Reshaping a nanobody against a helix-turn-helix regulator

The target is a helix-turn-helix transcriptional regulator from Corynebacterium, or possibly one domain of it: MSDTFNALLRAQTEKDPAFAEVYERELKRIQTYDRIVNTIEEHRENLGLTKKRMAQDSGIPYSSVRRLLTSSGREVNPTVGTLADLAASVNLRLTLEPDAERLETHS

The starting binder is a nanobody of 118 residues: QVQLQESGGGLVQAGGSLRLSCAASGYNSYIVLRGWYRQAPGKEREFVAAIFVGGGTLYADSVKGRFTISRDNAKNTVYLQMNSLKPEDTAVYYCAALNYGPYPTYYWGQGTQVTVSS

The predicted pose of the binder on its target:
């Protein structure tokens, strides 16, 4: 149910533009992080790798791998290098893709 | 499931100060903000202050300059320092957490009474 929206949140964002701006920025940042981490986790599962083995292969401490890959560890802000090493351990590389929304705006 | 517990409410004279605390526990997938709302008798629940996961803060106009929201991530606790209290600040104060998952949902504490006497 991707369309369910809390009525209080809607009212707050509609009546307070500063709230809406910060909320949307924070949400977009979190969603980007989640997309990267979830993709890495999906590939780890598909390869049958344990998080312990991923830590060995990436050179990242096991406790850090666990924290980065769990949805409850939100306060981590890993470096690009750490994300690149995790991605590489499951045969992924980090790249940038054009934002289709912004490309349509410029064309 | 996220559980929130407020503490620190009470009776205080106008001009005084109180510090509210909100400890969070339980399983939680994604919280985008923690904050405070308040509700006076016969009125609707209104926004007071929020702190976002990235550290940004926002305040209702009625409390700017008097209230400060802060957090201690190690204790999973959010604080509301309330200074220069006025009788119109009298309300039940609710701690809130908003997750951003597929179904954005506010989680609420049980509320703590703040009473400011003139």
């Amino acid at each position: 149910m991707s369309d369910t929206f809390n009525a209080l949140l809607r009212a707050q964002t509609e009546k307070d533009p500063a709230f809406a701006e910060v909320y949307e920025r924070e949400l977009k940042r979190i969603q980007t992080y989640d997309r990267i981490v979830n993709t890495i986790e999906e590939h780890r599962e598909n390869l049958g790798l344990t998080k312990k083995r991923m830590a060995q292969d990436s050179g990242i401490p096991y406790s850090s791998v666990r924290r980065l890959l769990t949805s409850s560890g939100r306060e981590v802000n890993p470096t690009v290098g750490t994300l690149a090493d995790l991605a590489a351990s499951v045969n992924l590389r980090l790249t940038l893709e054009p934002d289709a929304e912004r490309l349509e705006t410029h064309s | 499931q996220v559980q929130l517990q407020e503490s620190g409410g009470g009776l205080v004279q106008a001009g005084g100060s109180l510090r509210l605390s909100c400890a969070a526990s339980g399983y939680n997938s994604y919280i985008v903000l923690r904050g405070w709302y308040r509700q006076a008798p016969g009125k609707e629940r209104e926004f007071v202050a929020a702190i976002f996961v990235g550290g940004g803060t926002l305040y209702a106009d009625s409390v700017k300059g008097r209230f400060t929201i802060s957090r201690d991530n190690a204790k999973n606790t959010v604080y509301l320092q309330m200074n220069s209290l006025k009788p119109e600040d009298t309300a039940v104060y609710y701690c809130a957490a908003l997750n951003y998952g597929p179904y954005p949902t506010y989680y609420w504490g049980q509320g703590t009474q703040v009473t400011v006497s003139s």

The site is mostly helical. It runs from the target's Leu8 and Leu9, across Phe19, Val22 and Tyr23, to Ile30, with charged residues such as Glu26, Asp34 and Arg74 alongside. The nanobody meets it with its three binding loops, CDR1 to CDR3, and some framework. Residues are numbered sequentially along each chain, not by an antibody scheme.

Every structure and every change in binding here is computed, not measured. Each mutant is built from the best design so far, the incumbent, and compared with it.

The first mutant changes leucine 58 to isoleucine, leucine 98 to valine and tyrosine 106 to tryptophan, and is predicted to bind worse. The original Leu58 rests on the target's Ala18, Phe19 and Val22, while Leu98 and Tyr106 share the target's Leu9. The swaps stay hydrophobic but change shape, and the mutant has no reliable placement to show which matters.

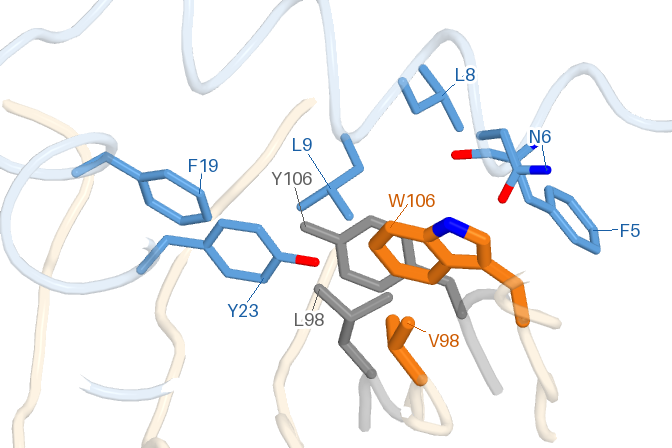
Tyrosine 106 to tryptophan and leucine 98 to valine near Leu8, Leu9 and Tyr23, with old side chains gray, new ones orange and target residues blue. Here and below, any dashes link polar atoms that lie close in one sampled model; the text goes by what most predictions agree on, which may be fewer bonds.

With serine 29 to arginine, phenylalanine 52 to tryptophan and leucine 58 to phenylalanine, computed binding goes down sharply. The incumbent's Phe52, in CDR2, lies against the target's Phe19, Val22, Tyr23 and Glu26, while Ser29 only grazes the surface. Larger side chains may crowd the site, though the modelled complex is too uncertain to say.

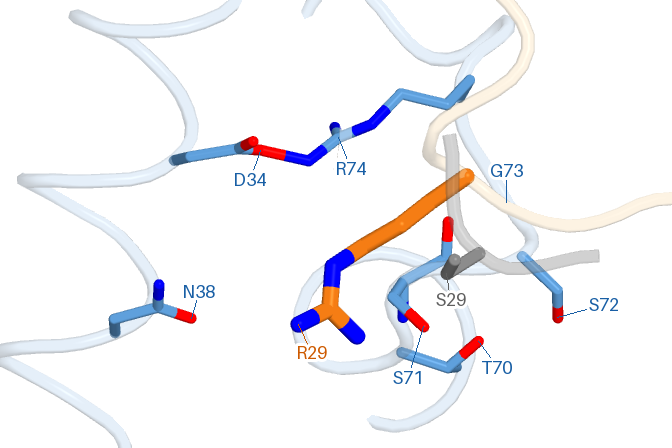
Serine 29 to arginine, laid onto the incumbent's pose, near the target's Asp34, Ser71 and Arg74.

Tyrosine 27 to phenylalanine, tyrosine 30 to arginine and tyrosine 103 to histidine leave predicted affinity about level. The new Arg30 forms a salt bridge with the target's Asp34, and Phe27 reaches the target's Gly73. But the old Tyr30 contacts with Ser71 and Arg74 go, as does framework Asn73's contact with the target's Glu75. Position 103 makes no lasting contact either way. Gains and losses may cancel, and the incumbent stays.

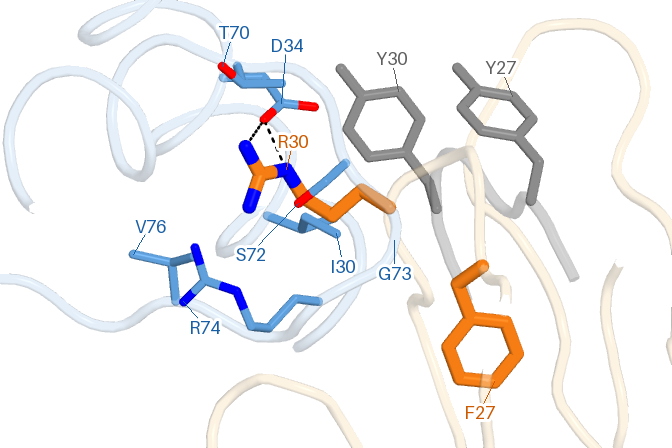
Tyrosine 30 to arginine and tyrosine 27 to phenylalanine beside the target's Ile30, Asp34 and Gly73.

A mutant with serine 29 to threonine, glycine 54 to histidine and leucine 98 to tyrosine scores below the incumbent. The binder's Gly54 hydrogen-bonds through its backbone to the target's Glu26, an approach that a side chain could obstruct. That is conjecture, since no dependable pose emerges.

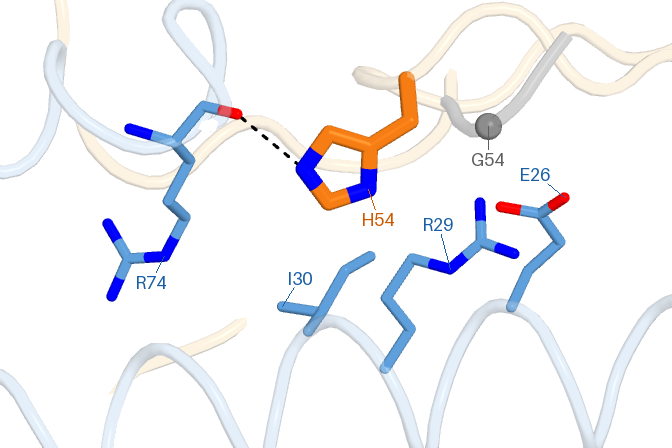
Glycine 54 to histidine near the target's Glu26, Arg29 and Ile30.

Predicted affinity falls with tyrosine 30 to serine, leucine 33 to phenylalanine and leucine 58 to glutamate. The original Leu33 and Leu58 both touch the target's Phe19, and glutamate would bring a charge to that oily patch. Serine also gives up the ring that lies against the target's Asp34. The new contacts are unresolved.

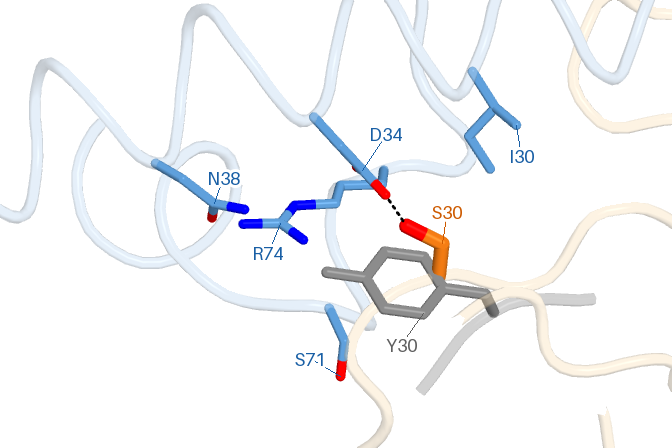
Tyrosine 30 to serine near the target's Asp34, Ser71 and Arg74.

Valine 32 to leucine, glycine 54 to tyrosine and tyrosine 100 to aspartate make a mutant that is inferior by the score. In the incumbent, Val32 touches the target's Tyr23 and Ile30, and CDR3's Tyr100 covers Leu27 and Ile30 while hydrogen-bonding to Asp34. An aspartate could repel that acid, but there is no trustworthy structure to check.

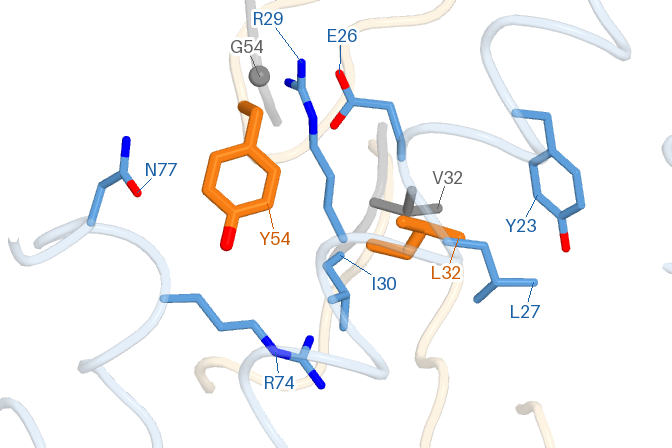
Glycine 54 to tyrosine and valine 32 to leucine near the target's Tyr23, Glu26 and Ile30.

Next come asparagine 28 to glutamine, tyrosine 103 to phenylalanine and proline 104 to leucine, and computed binding goes down. These binder residues have little or no hold on the target, and the mutant cannot be placed with confidence, so contacts do not explain the drop. Losing proline may loosen CDR3.

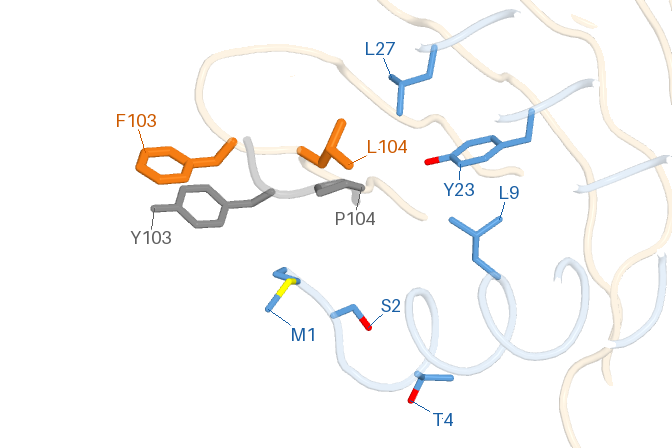
Proline 104 to leucine and tyrosine 103 to phenylalanine near the target's Thr4, Leu9 and Tyr23.

The combination of valine 53 to glutamate, leucine 58 to glycine and tyrosine 100 to lysine is predicted to bind far worse. The original Val53 and Tyr100 both cover the target's Ile30. Putting charges there while stripping the side chain from 58 plausibly weakens two hydrophobic patches at once, though the pose remains unsettled.

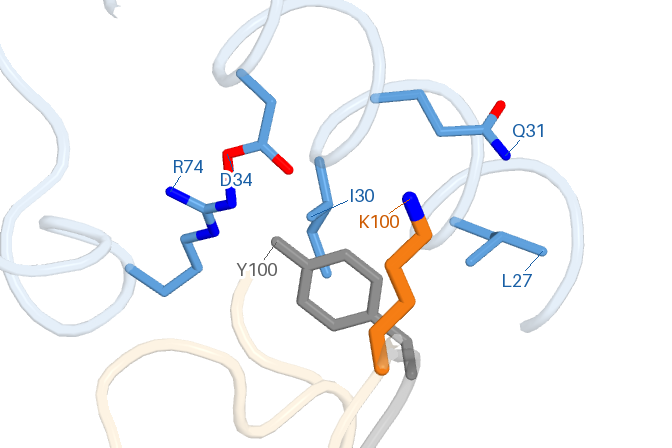
Tyrosine 100 to lysine near the target's Leu27, Ile30 and Asp34.

Serine 29 to arginine, now paired with valine 53 to isoleucine, scores below the incumbent. Isoleucine adds little bulk at the target's Ile30, whereas arginine puts a long, charged chain where serine brushes the target's Ser71 and Ser72. Without a credible pose, neither swap can be singled out.

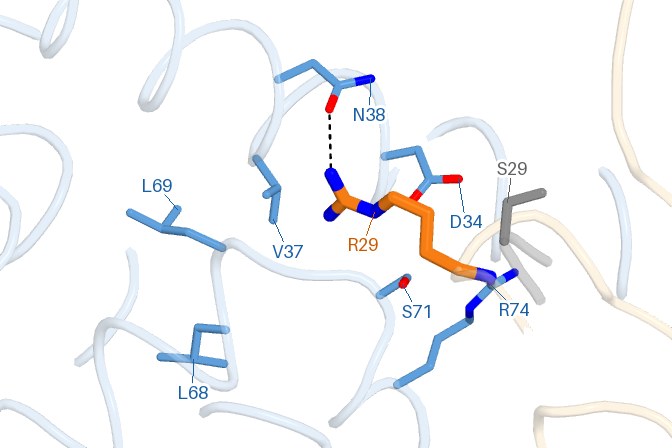
Serine 29 to arginine near the target's Asp34, Ser71 and Arg74.

With valine 32 to phenylalanine, glycine 56 to threonine and leucine 58 to tyrosine, predicted affinity rises. Phe32 keeps valine's contacts with the target's Tyr23 and Ile30 and adds Glu26 and Leu27. Thr56 hydrogen-bonds to the target's Glu26, while Gly54's bond to it lapses. Tyr58 retains leucine's packing and adds hydrogen bonds to the target's Asp16 and the backbone of Phe19, as suits a ring with a polar tip. All three swaps carry forward, sharing the credit.

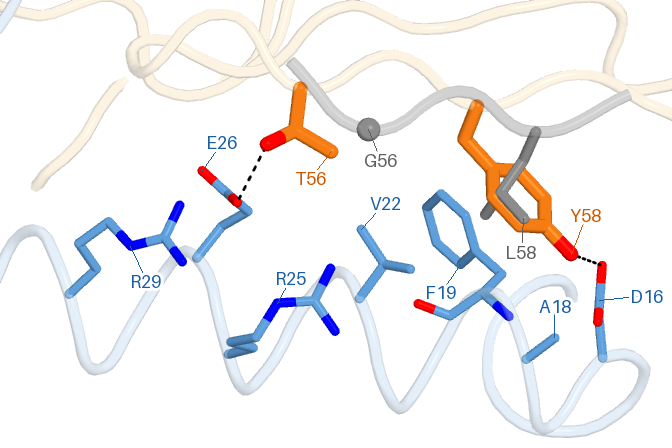
Leucine 58 to tyrosine and glycine 56 to threonine beside the target's Asp16, Phe19 and Glu26.

On this new incumbent, phenylalanine 32 to tyrosine and leucine 33 to valine send computed binding steeply down. The pose shifts. Tyr32 keeps only Ile30 of the target stretch that phenylalanine covers, and the shorter Val33 loses leucine's contact with the target's Tyr23. CDR1 seems to lose its seat on the helix, despite a new hydrogen bond from the binder's Tyr106 to the target's Asn6.

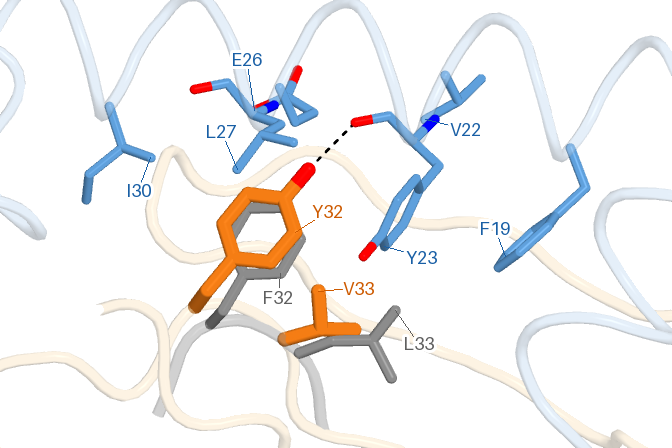
Phenylalanine 32 to tyrosine and leucine 33 to valine near the target's Tyr23, Leu27 and Ile30.

Serine 29 to glycine with leucine 33 to tyrosine is predicted to bind better. Where leucine touches the target's Tyr23, Tyr33 reaches Phe5, Leu9 and Phe19, a hydrophobic cluster well suited to a ring. Gly29 makes a backbone-to-backbone hydrogen bond with the target's Gly73, perhaps because glycine lets the loop bend closer. The binder's Gly54 also regains its bond to the target's Glu26. This mutant becomes the incumbent.

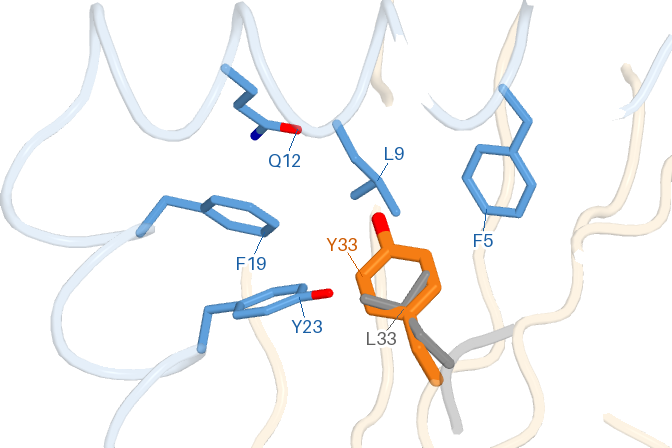
Leucine 33 to tyrosine among the target's Phe5, Leu9 and Phe19.

Tyrosine 27 to tryptophan, tyrosine 33 to proline and tyrosine 100 to leucine together score far below it. The incumbent's Tyr27 rests on the target's Gly73, and Tyr100 spans the target from Leu27 to Asp34. Proline would remove the ring from the Phe5 cluster and constrain CDR1's backbone, a plausible cause, although no clear binding mode is found.

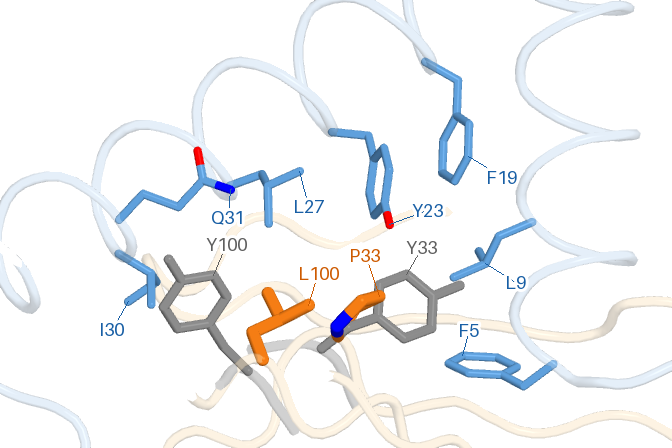
Tyrosine 100 to leucine and tyrosine 33 to proline near the target's Phe5, Phe19 and Leu27.

Predicted affinity falls with tyrosine 58 to glutamate and leucine 98 to threonine. Glu58 touches the target's Phe19 and Val22 but loses tyrosine's hydrogen bonds, and its charge probably sits poorly near the target's Asp16. Thr98, like the leucine it replaces, only skims the target's Phe5 and Leu9.

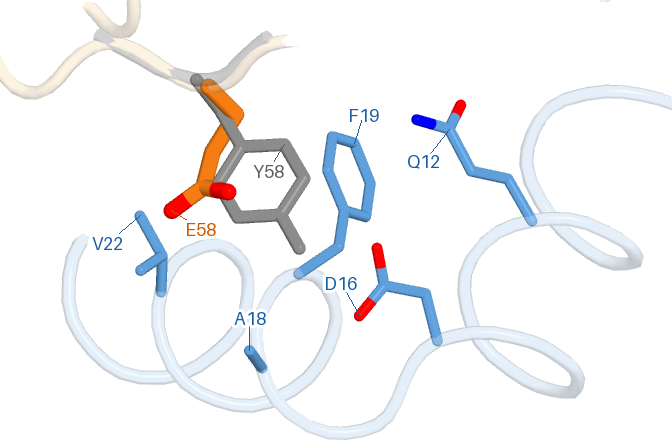
Tyrosine 58 to glutamate beside the target's Asp16, Phe19 and Val22.

A mutant with tyrosine 30 to glycine, leucine 98 to isoleucine and tyrosine 100 to valine is superior by the score. Ile98 settles against the target's Phe5, Leu9 and Tyr23, which leucine only brushes. Both tyrosines' contacts with the target's Ile30 and Asp34 go, as does Gly29's bond to the target's Gly73. Instead, Gly30 makes backbone hydrogen bonds to the target's Ser71 and Arg74, and Val100 bonds through its backbone to Arg74 while still touching Leu27. Removing two rings may let that arginine approach the main chain. All three swaps enter the incumbent.

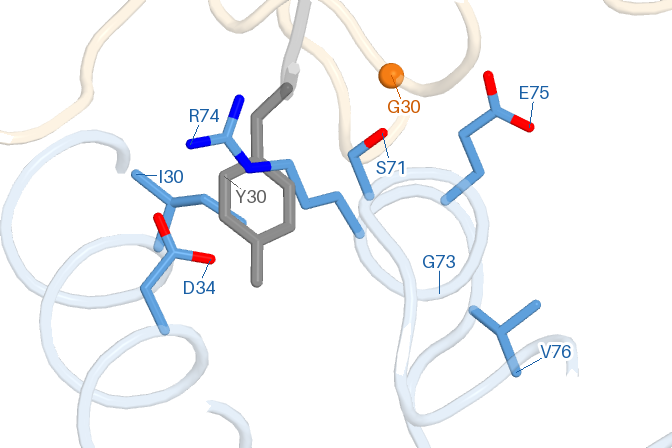
Tyrosine 30 to glycine near the target's Ser71, Gly73 and Arg74.

Computed binding drops a long way with tyrosine 58 to phenylalanine, isoleucine 98 to alanine and tyrosine 107 to phenylalanine. Phe58 keeps most of the packing but cannot hydrogen-bond to the target's Asp16 or Phe19. Ala98 hardly reaches the target's Phe5, and position 107 remains peripheral. Farther off, the binder's Gly30 and Tyr37 lose hydrogen bonds to the target's Arg74 and Gln12 respectively.

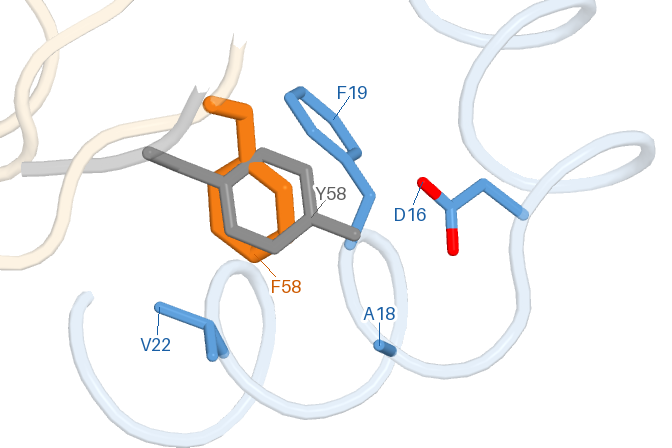
Tyrosine 58 to phenylalanine beside the target's Asp16, Ala18 and Phe19.

Tyrosine 58 to isoleucine and tyrosine 106 to phenylalanine leave computed binding essentially unchanged. Ile58 touches only the target's Phe19 and Val22, and Phe106 keeps its packing on the target's Phe5 and Asn6 without the hydrogen bond to Asn6. The binder's Asn28 gains a backbone bond to the target's Ser72. Tyr58's hydrogen bonds thus appear dispensable in this setting. The incumbent stays.

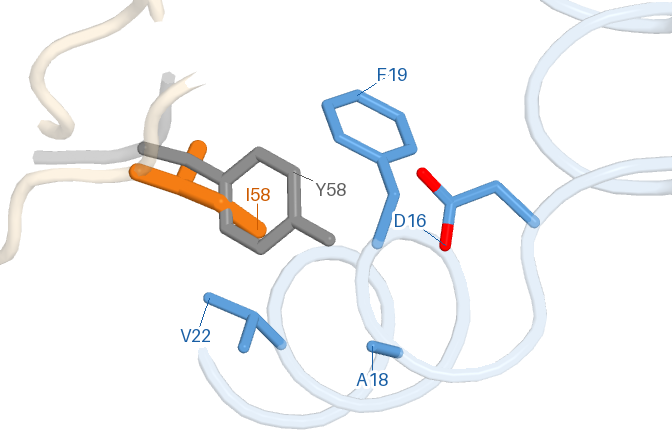
Tyrosine 58 to isoleucine beside the target's Asp16, Phe19 and Val22.

Phenylalanine 32 to tyrosine with tyrosine 58 to phenylalanine is predicted to bind much worse. Tyr32 touches the same target residues as before, though its hydroxyl may be awkward to bury. Phe58 again lacks tyrosine's hydrogen bonds, and the more distant bonds to the target's Arg74 and Gln12 again vanish. Since isoleucine is tolerated at 58, the missing hydroxyl alone is an unlikely explanation.

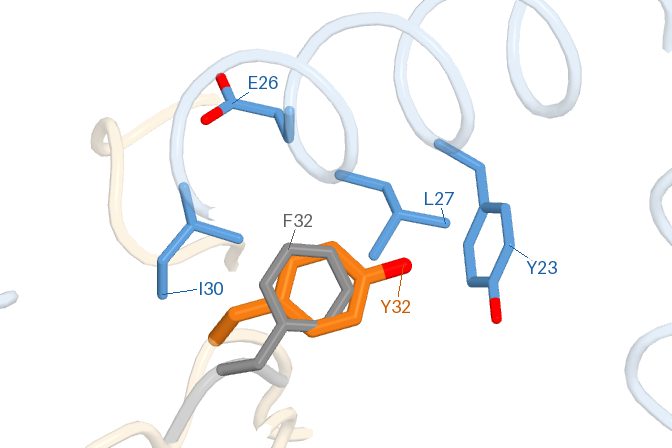
Phenylalanine 32 to tyrosine against the target's Tyr23, Glu26, Leu27 and Ile30.

The best design overall carries Gly29, Gly30, Phe32, Tyr33, Thr56, Tyr58, Ile98 and Val100. It has a confidently modelled interface and is predicted to bind far better than the start: QVQLQESGGGLVQAGGSLRLSCAASGYNGGIFYRGWYRQAPGKEREFVAAIFVGGTTYYADSVKGRFTISRDNAKNTVYLQMNSLKPEDTAVYYCAAINVGPYPTYYWGQGTQVTVSS

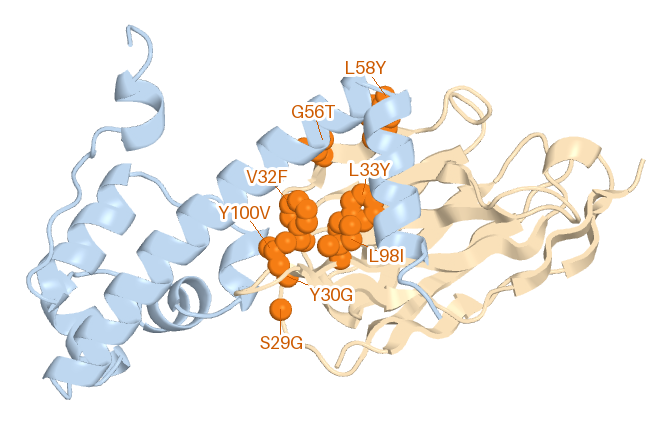
The final complex, with the target pale blue, the binder pale orange and side chains that differ from the start as orange spheres.

For this target, the predictions favor hydrophobic coverage of the helices, edged with hydrogen bonds. The binder's Phe32 and Phe52 lie along the target's Tyr23 and Glu26, while Tyr33 and the branched Ile98 meet Phe5 and Tyr23. Framework residues Tyr37, Phe47 and Trp108 extend the cover over the target's Leu8, Gln12 and Phe19. At the polar edges, the favored binder residues are Thr56 for the target's Glu26 and Tyr58 for Asp16, though isoleucine at 58 can score as well. Near the target's Ser71 and Arg74, the predictions favor glycines at binder positions 29 and 30 and valine at 100, with backbone supplying hydrogen bonds.

They disfavor charges at binder positions 53, 58 and 100, bulk at 29 and 54, tyrosine at 32, phenylalanine at 58, and small side chains at 33 and 98. Every swap was tested in company, so these are patterns across mutants, and no single residue's contribution is isolated.